The target is RNA 2',3'-cyclic phosphodiesterase from Bacillaceae.

Target sequence: MKHNTHYFIAVPIEKEQQTIIQNWLATKKDKLPFQSWVHQNDYHITLAFLGHVDSNHLLKQLSERINNKMENIQPFILSLKDMNVFGRSDAPRIFWAGVEDSISLDHLQSEVFQACTEIGFTLDSKPFRPHITLARRWKSERPFEKTEEFQQAFSNIQAPFRVNKIHLYRTHLDRSPKYEAIEVFPLQGEQ

Starting minibinder sequence: MTQQEEFLAGILEMAMEIERTGDYSEEKVERIRELLDEYMAIQVLETDEELAEAIRRVARSMQ

Co-folded model of the target and the binder:
Amino acid sequence: MKHNTHYFIAVPIEKEQQTIIQNWLATKKDKLPFQSWVHQNDYHITLAFLGHVDSNHLLKQLSERINNKMENIQPFILSLKDMNVFGRSDAPRIFWAGVEDSISLDHLQSEVFQACTEIGFTLDSKPFRPHITLARRWKSERPFEKTEEFQQAFSNIQAPFRVNKIHLYRTHLDRSPKYEAIEVFPLQGEQ
Amino acid sequence: MTQQEEFLAGILEMAMEIERTGDYSEEKVERIRELLDEYMAIQVLETDEELAEAIRRVARSMQ
Repeated sequence: MKHNTHYFIAVPIEKEQQTIIQNWLATKKDKLPFQSWVHQNDYHITLAFLGHVDSNHLLKQLSERINNKMENIQPFILSLKDMNVFGRSDAPRIFWAGVEDSISLDHLQSEVFQACTEIGFTLDSKPFRPHITLARRWKSERPFEKTEEFQQAFSNIQAPFRVNKIHLYRTHLDRSPKYEAIEVFPLQGEQ
Repeated sequence: MTQQEEFLAGILEMAMEIERTGDYSEEKVERIRELLDEYMAIQVLETDEELAEAIRRVARSMQ
């Protein structure tokens, strides 16, 4: 099936921030029975979802367009903020870490989105809502309860990180970690 | 169709093939669940009803 492999463009989450997230989880994971947990090397913020792509030529054209756009974007700082969920409030499907509001991140996403549409991808125009998926599908008869510790995640530590590159990822559904960075695009603005 | 709608349509095609052949292996079913979870995160769907509505909408467009 052509859905066993798909592509997306994302901000990678580096080792230091992976460790910060894992430290928060270390004492709470036993109380959060989710069906599957994302491997820490797979943490990312999706900027654009491409789905199945038939053509290596199309991916090459896209990579060139993305690289050109990134030449004009300065690296910037993001900070991790809060934990939250999507899905049913008592049995969520997605558990995720957030980031502080960032004009720079919104701009980066807009430029990536534009590059994709210029190459011919038809993308969903829903507002960008950055998040880092940590786990999927609540699997307990006990209802999920979002506690104050979710709102206080990262509040007692500095959790800034530098965004200086984005990746084109390919998925490998049969392994963990499952995302392969097939292209890396440095943010090179104002050198 | 958007890239996201094509992704969901492909998941539905997988489910229809399983139903047509009667081959409900645990591996195939879990693959569909994993892909639906990814779709929900991609689309930032806040409720299962939003997912159900997206499924119905895409299924109608496939007829």

Every structure and binding effect described here is a computational prediction, and none comes from an experiment.

How does p.Gly10Glu, in the binder's first helix, affect the starting design?

It is predicted to improve binding. Gly10 only grazes target His3, whereas Glu10 rests against target Met1 and His3 and forms hydrogen bonds with the His3 backbone and with His6. Binder Arg31 loses its packing against target Leu173, but adding a side chain that reaches these polar partners probably outweighs that loss. This mutant becomes the template, the best design so far, on which further substitutions are made and judged.

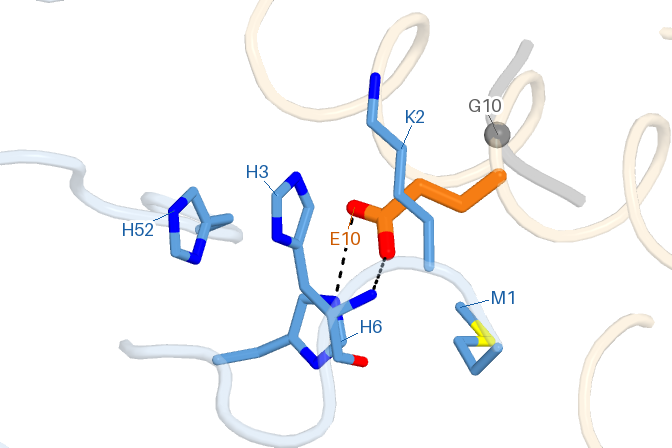
The site of p.Gly10Glu, with the old residue in gray, the new side chain in orange and target Met1, His3 and His6 in blue. Throughout, dashed lines are the polar contacts of just the one model drawn; some don't hold up in repeat predictions, and the text doesn't count them.

What happens with p.Asp37Ser in the second helix?

The predicted effect is strongly negative, and the template stays. Binder Asp37 forms salt bridges with target Arg93 and Arg137 and lies against Arg136. With serine there, the binder cannot be placed reliably on the target. A short, neutral side chain cannot offset this cluster of positive charges, which suggests that the carboxylate is an important anchor.

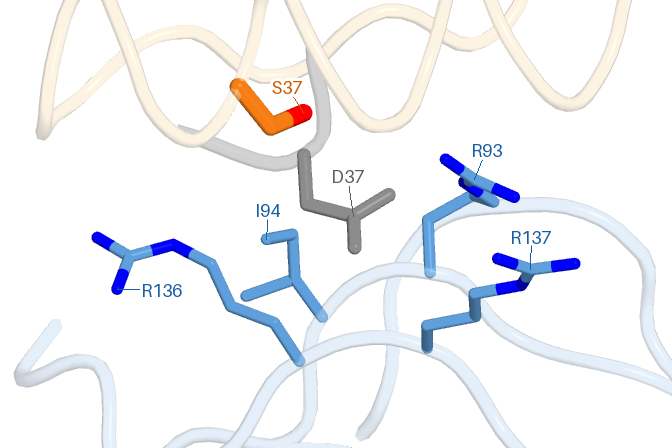
A close view of p.Asp37Ser with target Arg93, Ile94, Arg136 and Arg137.

How does the binder fare with p.Glu10Met plus p.Leu45Lys and p.Glu46Lys in the loop after the second helix?

It underperforms badly in silico and is set aside. In the template, Glu10 hydrogen-bonds to target His3 and His6, Leu45 makes only glancing contact, and Glu46 forms a salt bridge with target Arg129. The mutant yields no dependable bound structure. Methionine lacks glutamate's carboxylate, and Lys46 would bring a positive charge toward an arginine. Either could hurt, but the effects of the three substitutions cannot be separated.

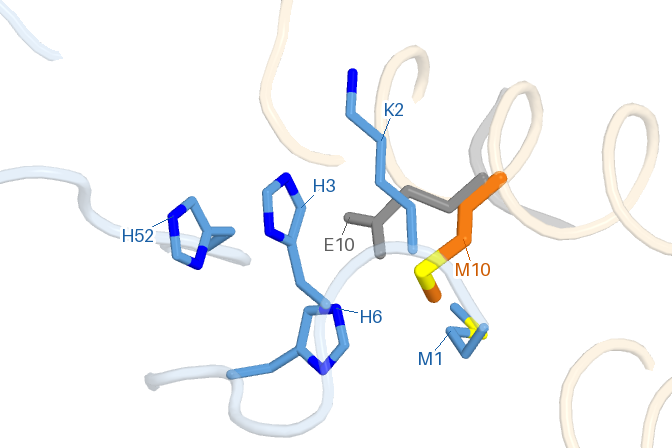
The p.Glu10Met substitution, overlaid on the template's pose, with target Met1, His3 and His6.

What does p.Glu10Tyr do on its own?

It is predicted to impair binding, so Glu10 remains. Like the glutamate, Tyr10 sits against target Met1 and His3 and hydrogen-bonds to the His3 backbone. However, it bonds to target Asn4 in place of His6. Filling the space seems to be insufficient, and the His6 bond or the negative charge may be what favors glutamate.

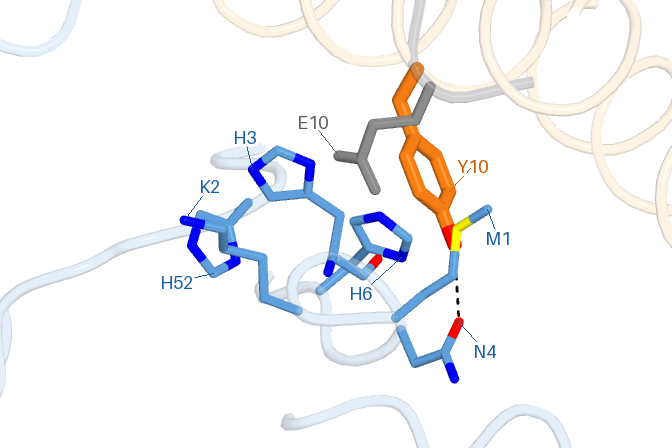
Target Met1, His3, Asn4 and His6 around p.Glu10Tyr.

Near the start of the first helix, what follows from p.Gln3Ala?

A large negative effect is predicted, and Gln3 is kept. The glutamine lies against target Leu50, Phe121 and Leu123 and hydrogen-bonds to the Leu50 backbone. Alanine retains only contact with Leu50 and a main-chain hydrogen bond to target Thr122. Farther away, the salt bridge between binder Asp48 and target Arg93 also disappears. Glutamine probably suits this spot because it is long enough to cover a hydrophobic patch while its amide satisfies a backbone group.

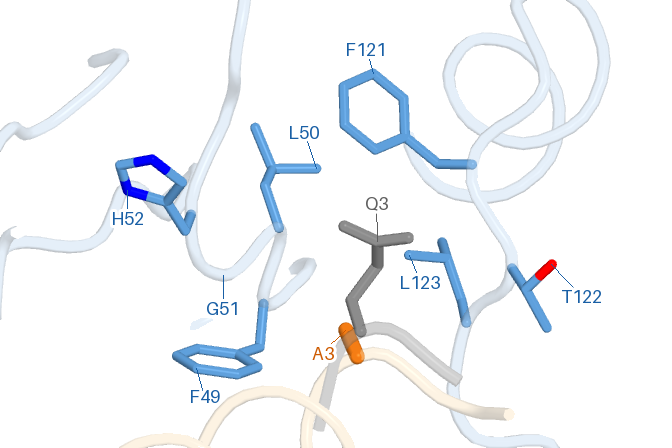
The site of p.Gln3Ala with target Leu50, Phe121, Thr122 and Leu123.

What is the result of combining p.Glu10Gln with p.Ile42Leu and p.Gln43Lys at the end of the second helix?

The mutant falls far below the template in silico and is dropped. Gln10 hydrogen-bonds to target His52, giving up glutamate's bonds to His3 and His6. Leu42 keeps the isoleucine's contact with target Phe49 and adds Phe8 and Thr46, while Lys43 replaces a hydrogen bond to target Asp124 with a salt bridge. Meanwhile, binder Gln3 shifts from target Leu50 toward Gly51 and His52. Disturbed contacts along the first helix may outweigh the gains, although no single substitution can be blamed.

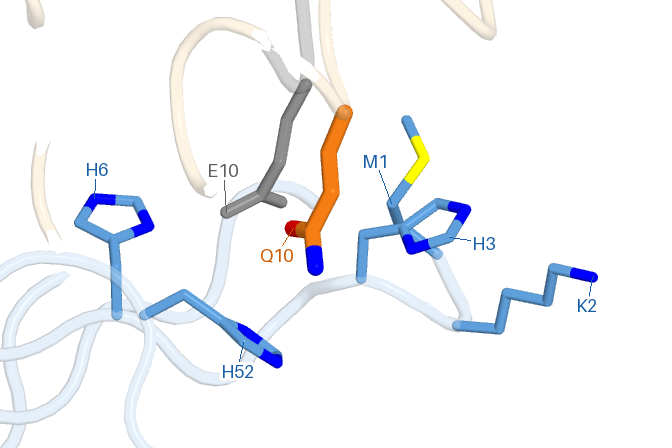
A close view of p.Glu10Gln with target His3, His6 and His52.

How does p.Glu38Thr, in the second helix, compare with the template?

The predicted effect is neutral, and the substitution is not adopted. Glu38 leans on target Arg136 and forms a salt bridge with Lys178, whereas Thr38 hydrogen-bonds to Arg136. The Lys178 salt bridge therefore appears replaceable. Unlike its binder neighbor Asp37, this acid can give way to a small polar residue at no evident cost.

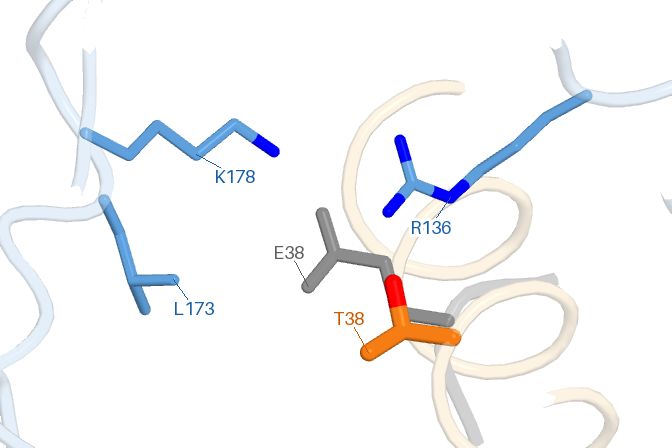
Target Arg136, Leu173 and Lys178 around p.Glu38Thr.

What does p.Thr47Arg do in the loop before the third helix?

It is predicted to impair binding severely, so Thr47 stays. The threonine merely brushes target Gly87, yet the arginine mutant has no reliable placement on the target. Lost contacts do not explain this. One possibility is that a long, positive side chain is repelled by a region containing target Arg88, Arg93 and Arg129.

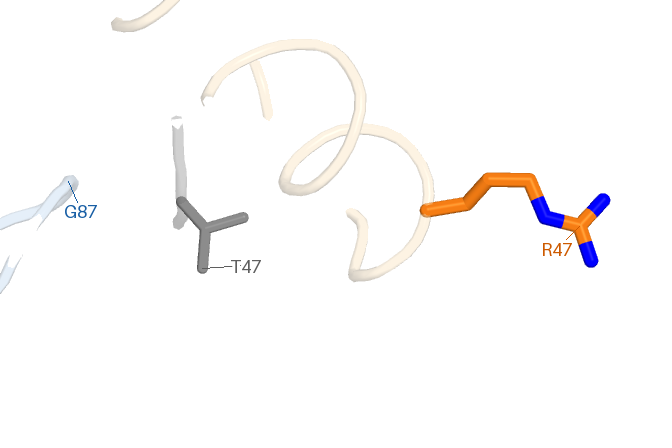
The p.Thr47Arg substitution, overlaid on the template's pose, with target Gly87.

At the binder's N-terminal end, what is the effect of p.Thr2Ile?

This mutant underperforms by a wide margin in silico and is discarded. Thr2 rests against target Thr122 and Leu123, while Ile2 touches Thr122 and Asp124. That modest shift does not readily account for so large a decline. Threonine often caps the start of a helix through its hydroxyl, which isoleucine cannot do, so the cause may lie partly within the binder.

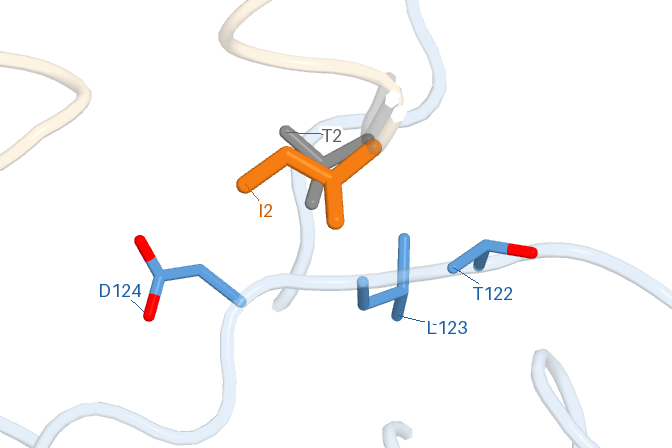
The site of p.Thr2Ile with target Thr122, Leu123 and Asp124.

How do p.Ile32Val and p.Glu38Met perform together in the second helix?

Their predicted effect is positive, and both enter the template. Binder position 32 has no consistent contact with the target before or after the change. Met38 gives up the salt bridge to target Lys178, stays against Arg136 and gains contact with Leu173. A flexible, nonpolar chain plausibly fits between the leucine and the arginine's hydrocarbon stem. Still, Val32 could contribute through the binder's own packing, so the credit belongs to the pair.

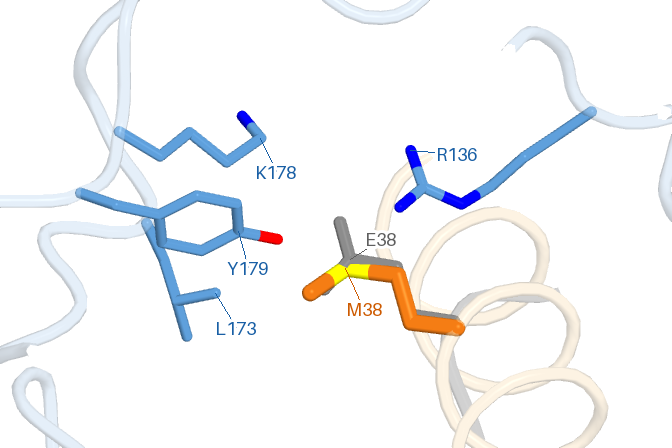
A close view of p.Glu38Met with target Arg136, Leu173, Lys178 and Tyr179.

What happens when p.Leu35Phe and p.Asp37Glu are made in that same helix?

Predicted binding is essentially unchanged, and neither is carried forward. Phe35 touches target Met1 and Leu173 just as Leu35 does, and Glu37 preserves the salt bridges to target Arg93 and Arg137. Taken with the serine mutant, this suggests that negative charge matters more at binder position 37 than exact side-chain length.

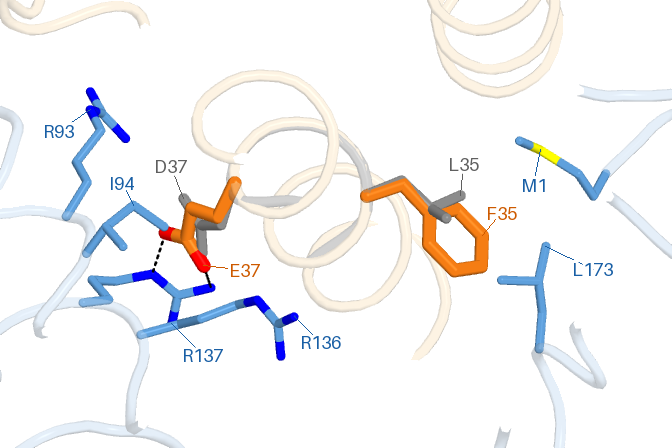
The p.Asp37Glu and p.Leu35Phe substitutions with target Met1, Arg93, Arg137 and Leu173.

What comes of p.Gln4Glu in the first helix together with p.Gln43Met and p.Val44Ser, where the second helix meets the loop?

The mutant outperforms the template in silico and replaces it. Glu4 keeps glutamine's hydrogen bond to the backbone of target Asp124 and adds packing against Phe49 and Leu123. Met43 lies against Asp124, where Gln43 offers a hydrogen bond, and Ser44 retains valine's contacts with target Phe86 and Arg129. Binder Met40 also gains contact with Phe86, and binder Glu46 with Arg129 beyond its salt bridge. More extensive packing may explain the gain, but each substitution's share is unknown.

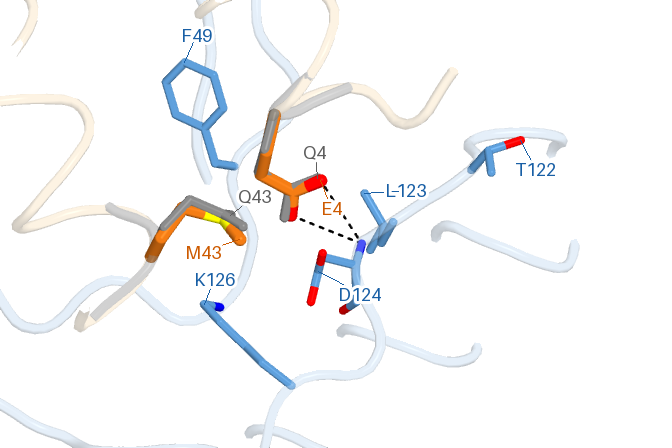
Target Phe49, Leu123, Asp124 and Lys126 around p.Gln4Glu and p.Gln43Met.

How does the binder respond to p.Ile11Thr in the first helix and p.Arg31Lys in the second?

It performs about the same in silico, so the template stands. Either residue at position 11 only skims target Met1. Arg31 has marginal contact with target Leu173 and Asp174, while Lys31 hydrogen-bonds to the Leu173 backbone. Elsewhere, binder Glu46 loses its packing against target Phe86. These changes may cancel out, or each may matter little.

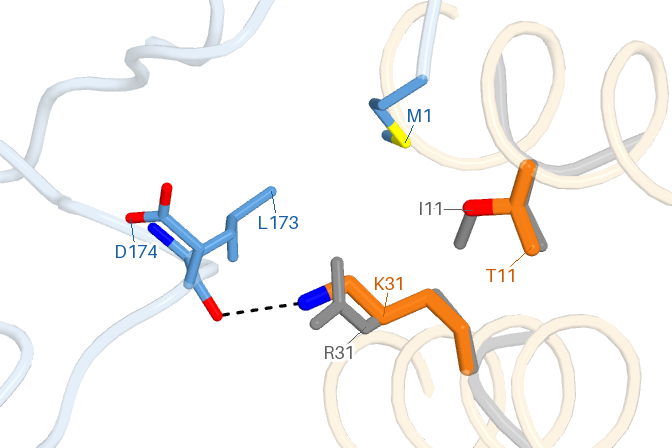
The sites of p.Arg31Lys and p.Ile11Thr with target Met1, Leu173 and Asp174.

What is the combined effect of p.Glu30Lys and p.Asp37Phe in the second helix and p.Glu46Asp in the loop?

They are predicted to impair binding greatly, and none is kept. Lys30 loses glutamate's contact with target Gln35 and its salt bridge to Arg137. Phe37 still touches Arg137 but cannot form aspartate's salt bridges to it and Arg93. The shorter Asp46 stays paired with target Arg129, yet loses the Phe86 contact and the main-chain hydrogen bond to Gly87. Removing acids from beside the arginines is a likely cause, consistent with p.Asp37Ser, though this mutant isolates no single change.

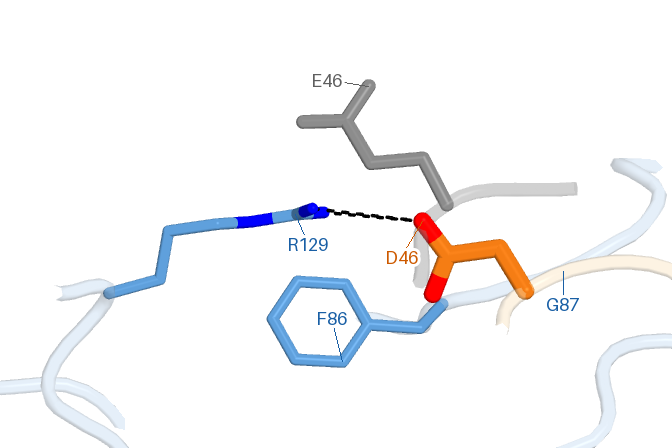
A close view of p.Glu46Asp with target Phe86, Gly87 and Arg129.

What does p.Met1His do at the very start of the binder?

Its predicted effect is negligible, and the methionine stays. Both side chains make only fleeting contact with target Thr122, so this position probably contributes little to the interface.

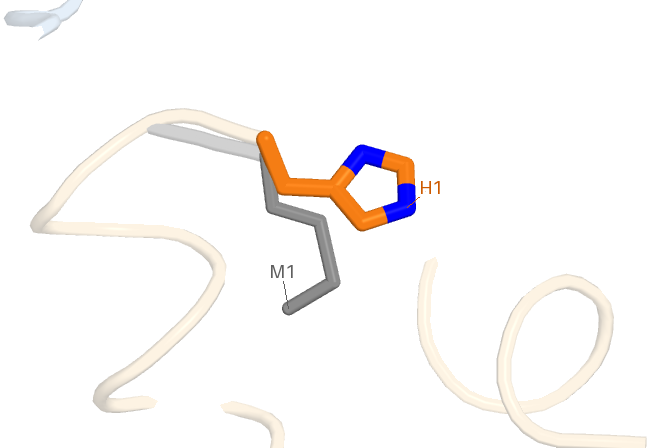
The binder's p.Met1His substitution, with no target residue near enough to be drawn.

The best design overall carries p.Gln4Glu, p.Gly10Glu, p.Ile32Val, p.Glu38Met, p.Gln43Met and p.Val44Ser. It far outperforms the starting design in silico, and its interface is predicted with confidence.

Final sequence: MTQEEEFLAEILEMAMEIERTGDYSEEKVERVRELLDMYMAIMSLETDEELAEAIRRVARSMQ

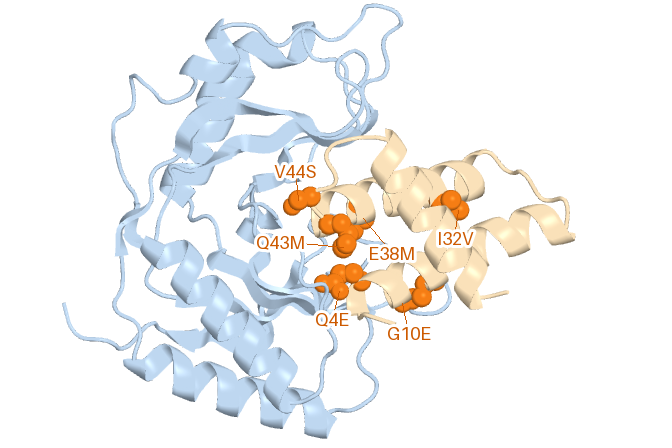
The whole final complex, with the target in pale blue, the binder in pale orange and the side chains that differ from the start as orange spheres.

Against this target, the predictions favor a binder that meets arginines with acids. Binder position 37 calls for a carboxylate, either aspartate or apparently glutamate, facing target Arg93 and Arg137. Around it, binder Glu30, Glu46 and Asp48 pair with target Arg137, Arg129 and Arg93, respectively.

In and just before the first helix, the predictions favor polar side chains that also pack well: Thr2, Gln3 against target Leu50, Phe121 and Leu123, and Glu10 reaching target His3 and His6. Binder Phe7 and Ile42 supply nonpolar contact with target Phe49. Met38, beside target Arg136 and Leu173, is favored together with Val32, while Glu4, Met43 and Ser44 are favored as a set.

The models argue against removing the charge at binder position 37, trimming Gln3 to alanine, placing isoleucine at position 2 or exchanging Glu10 for tyrosine. They also disfavor adding positive charge to the loop at positions 45 to 47, which faces an arginine-rich part of the target.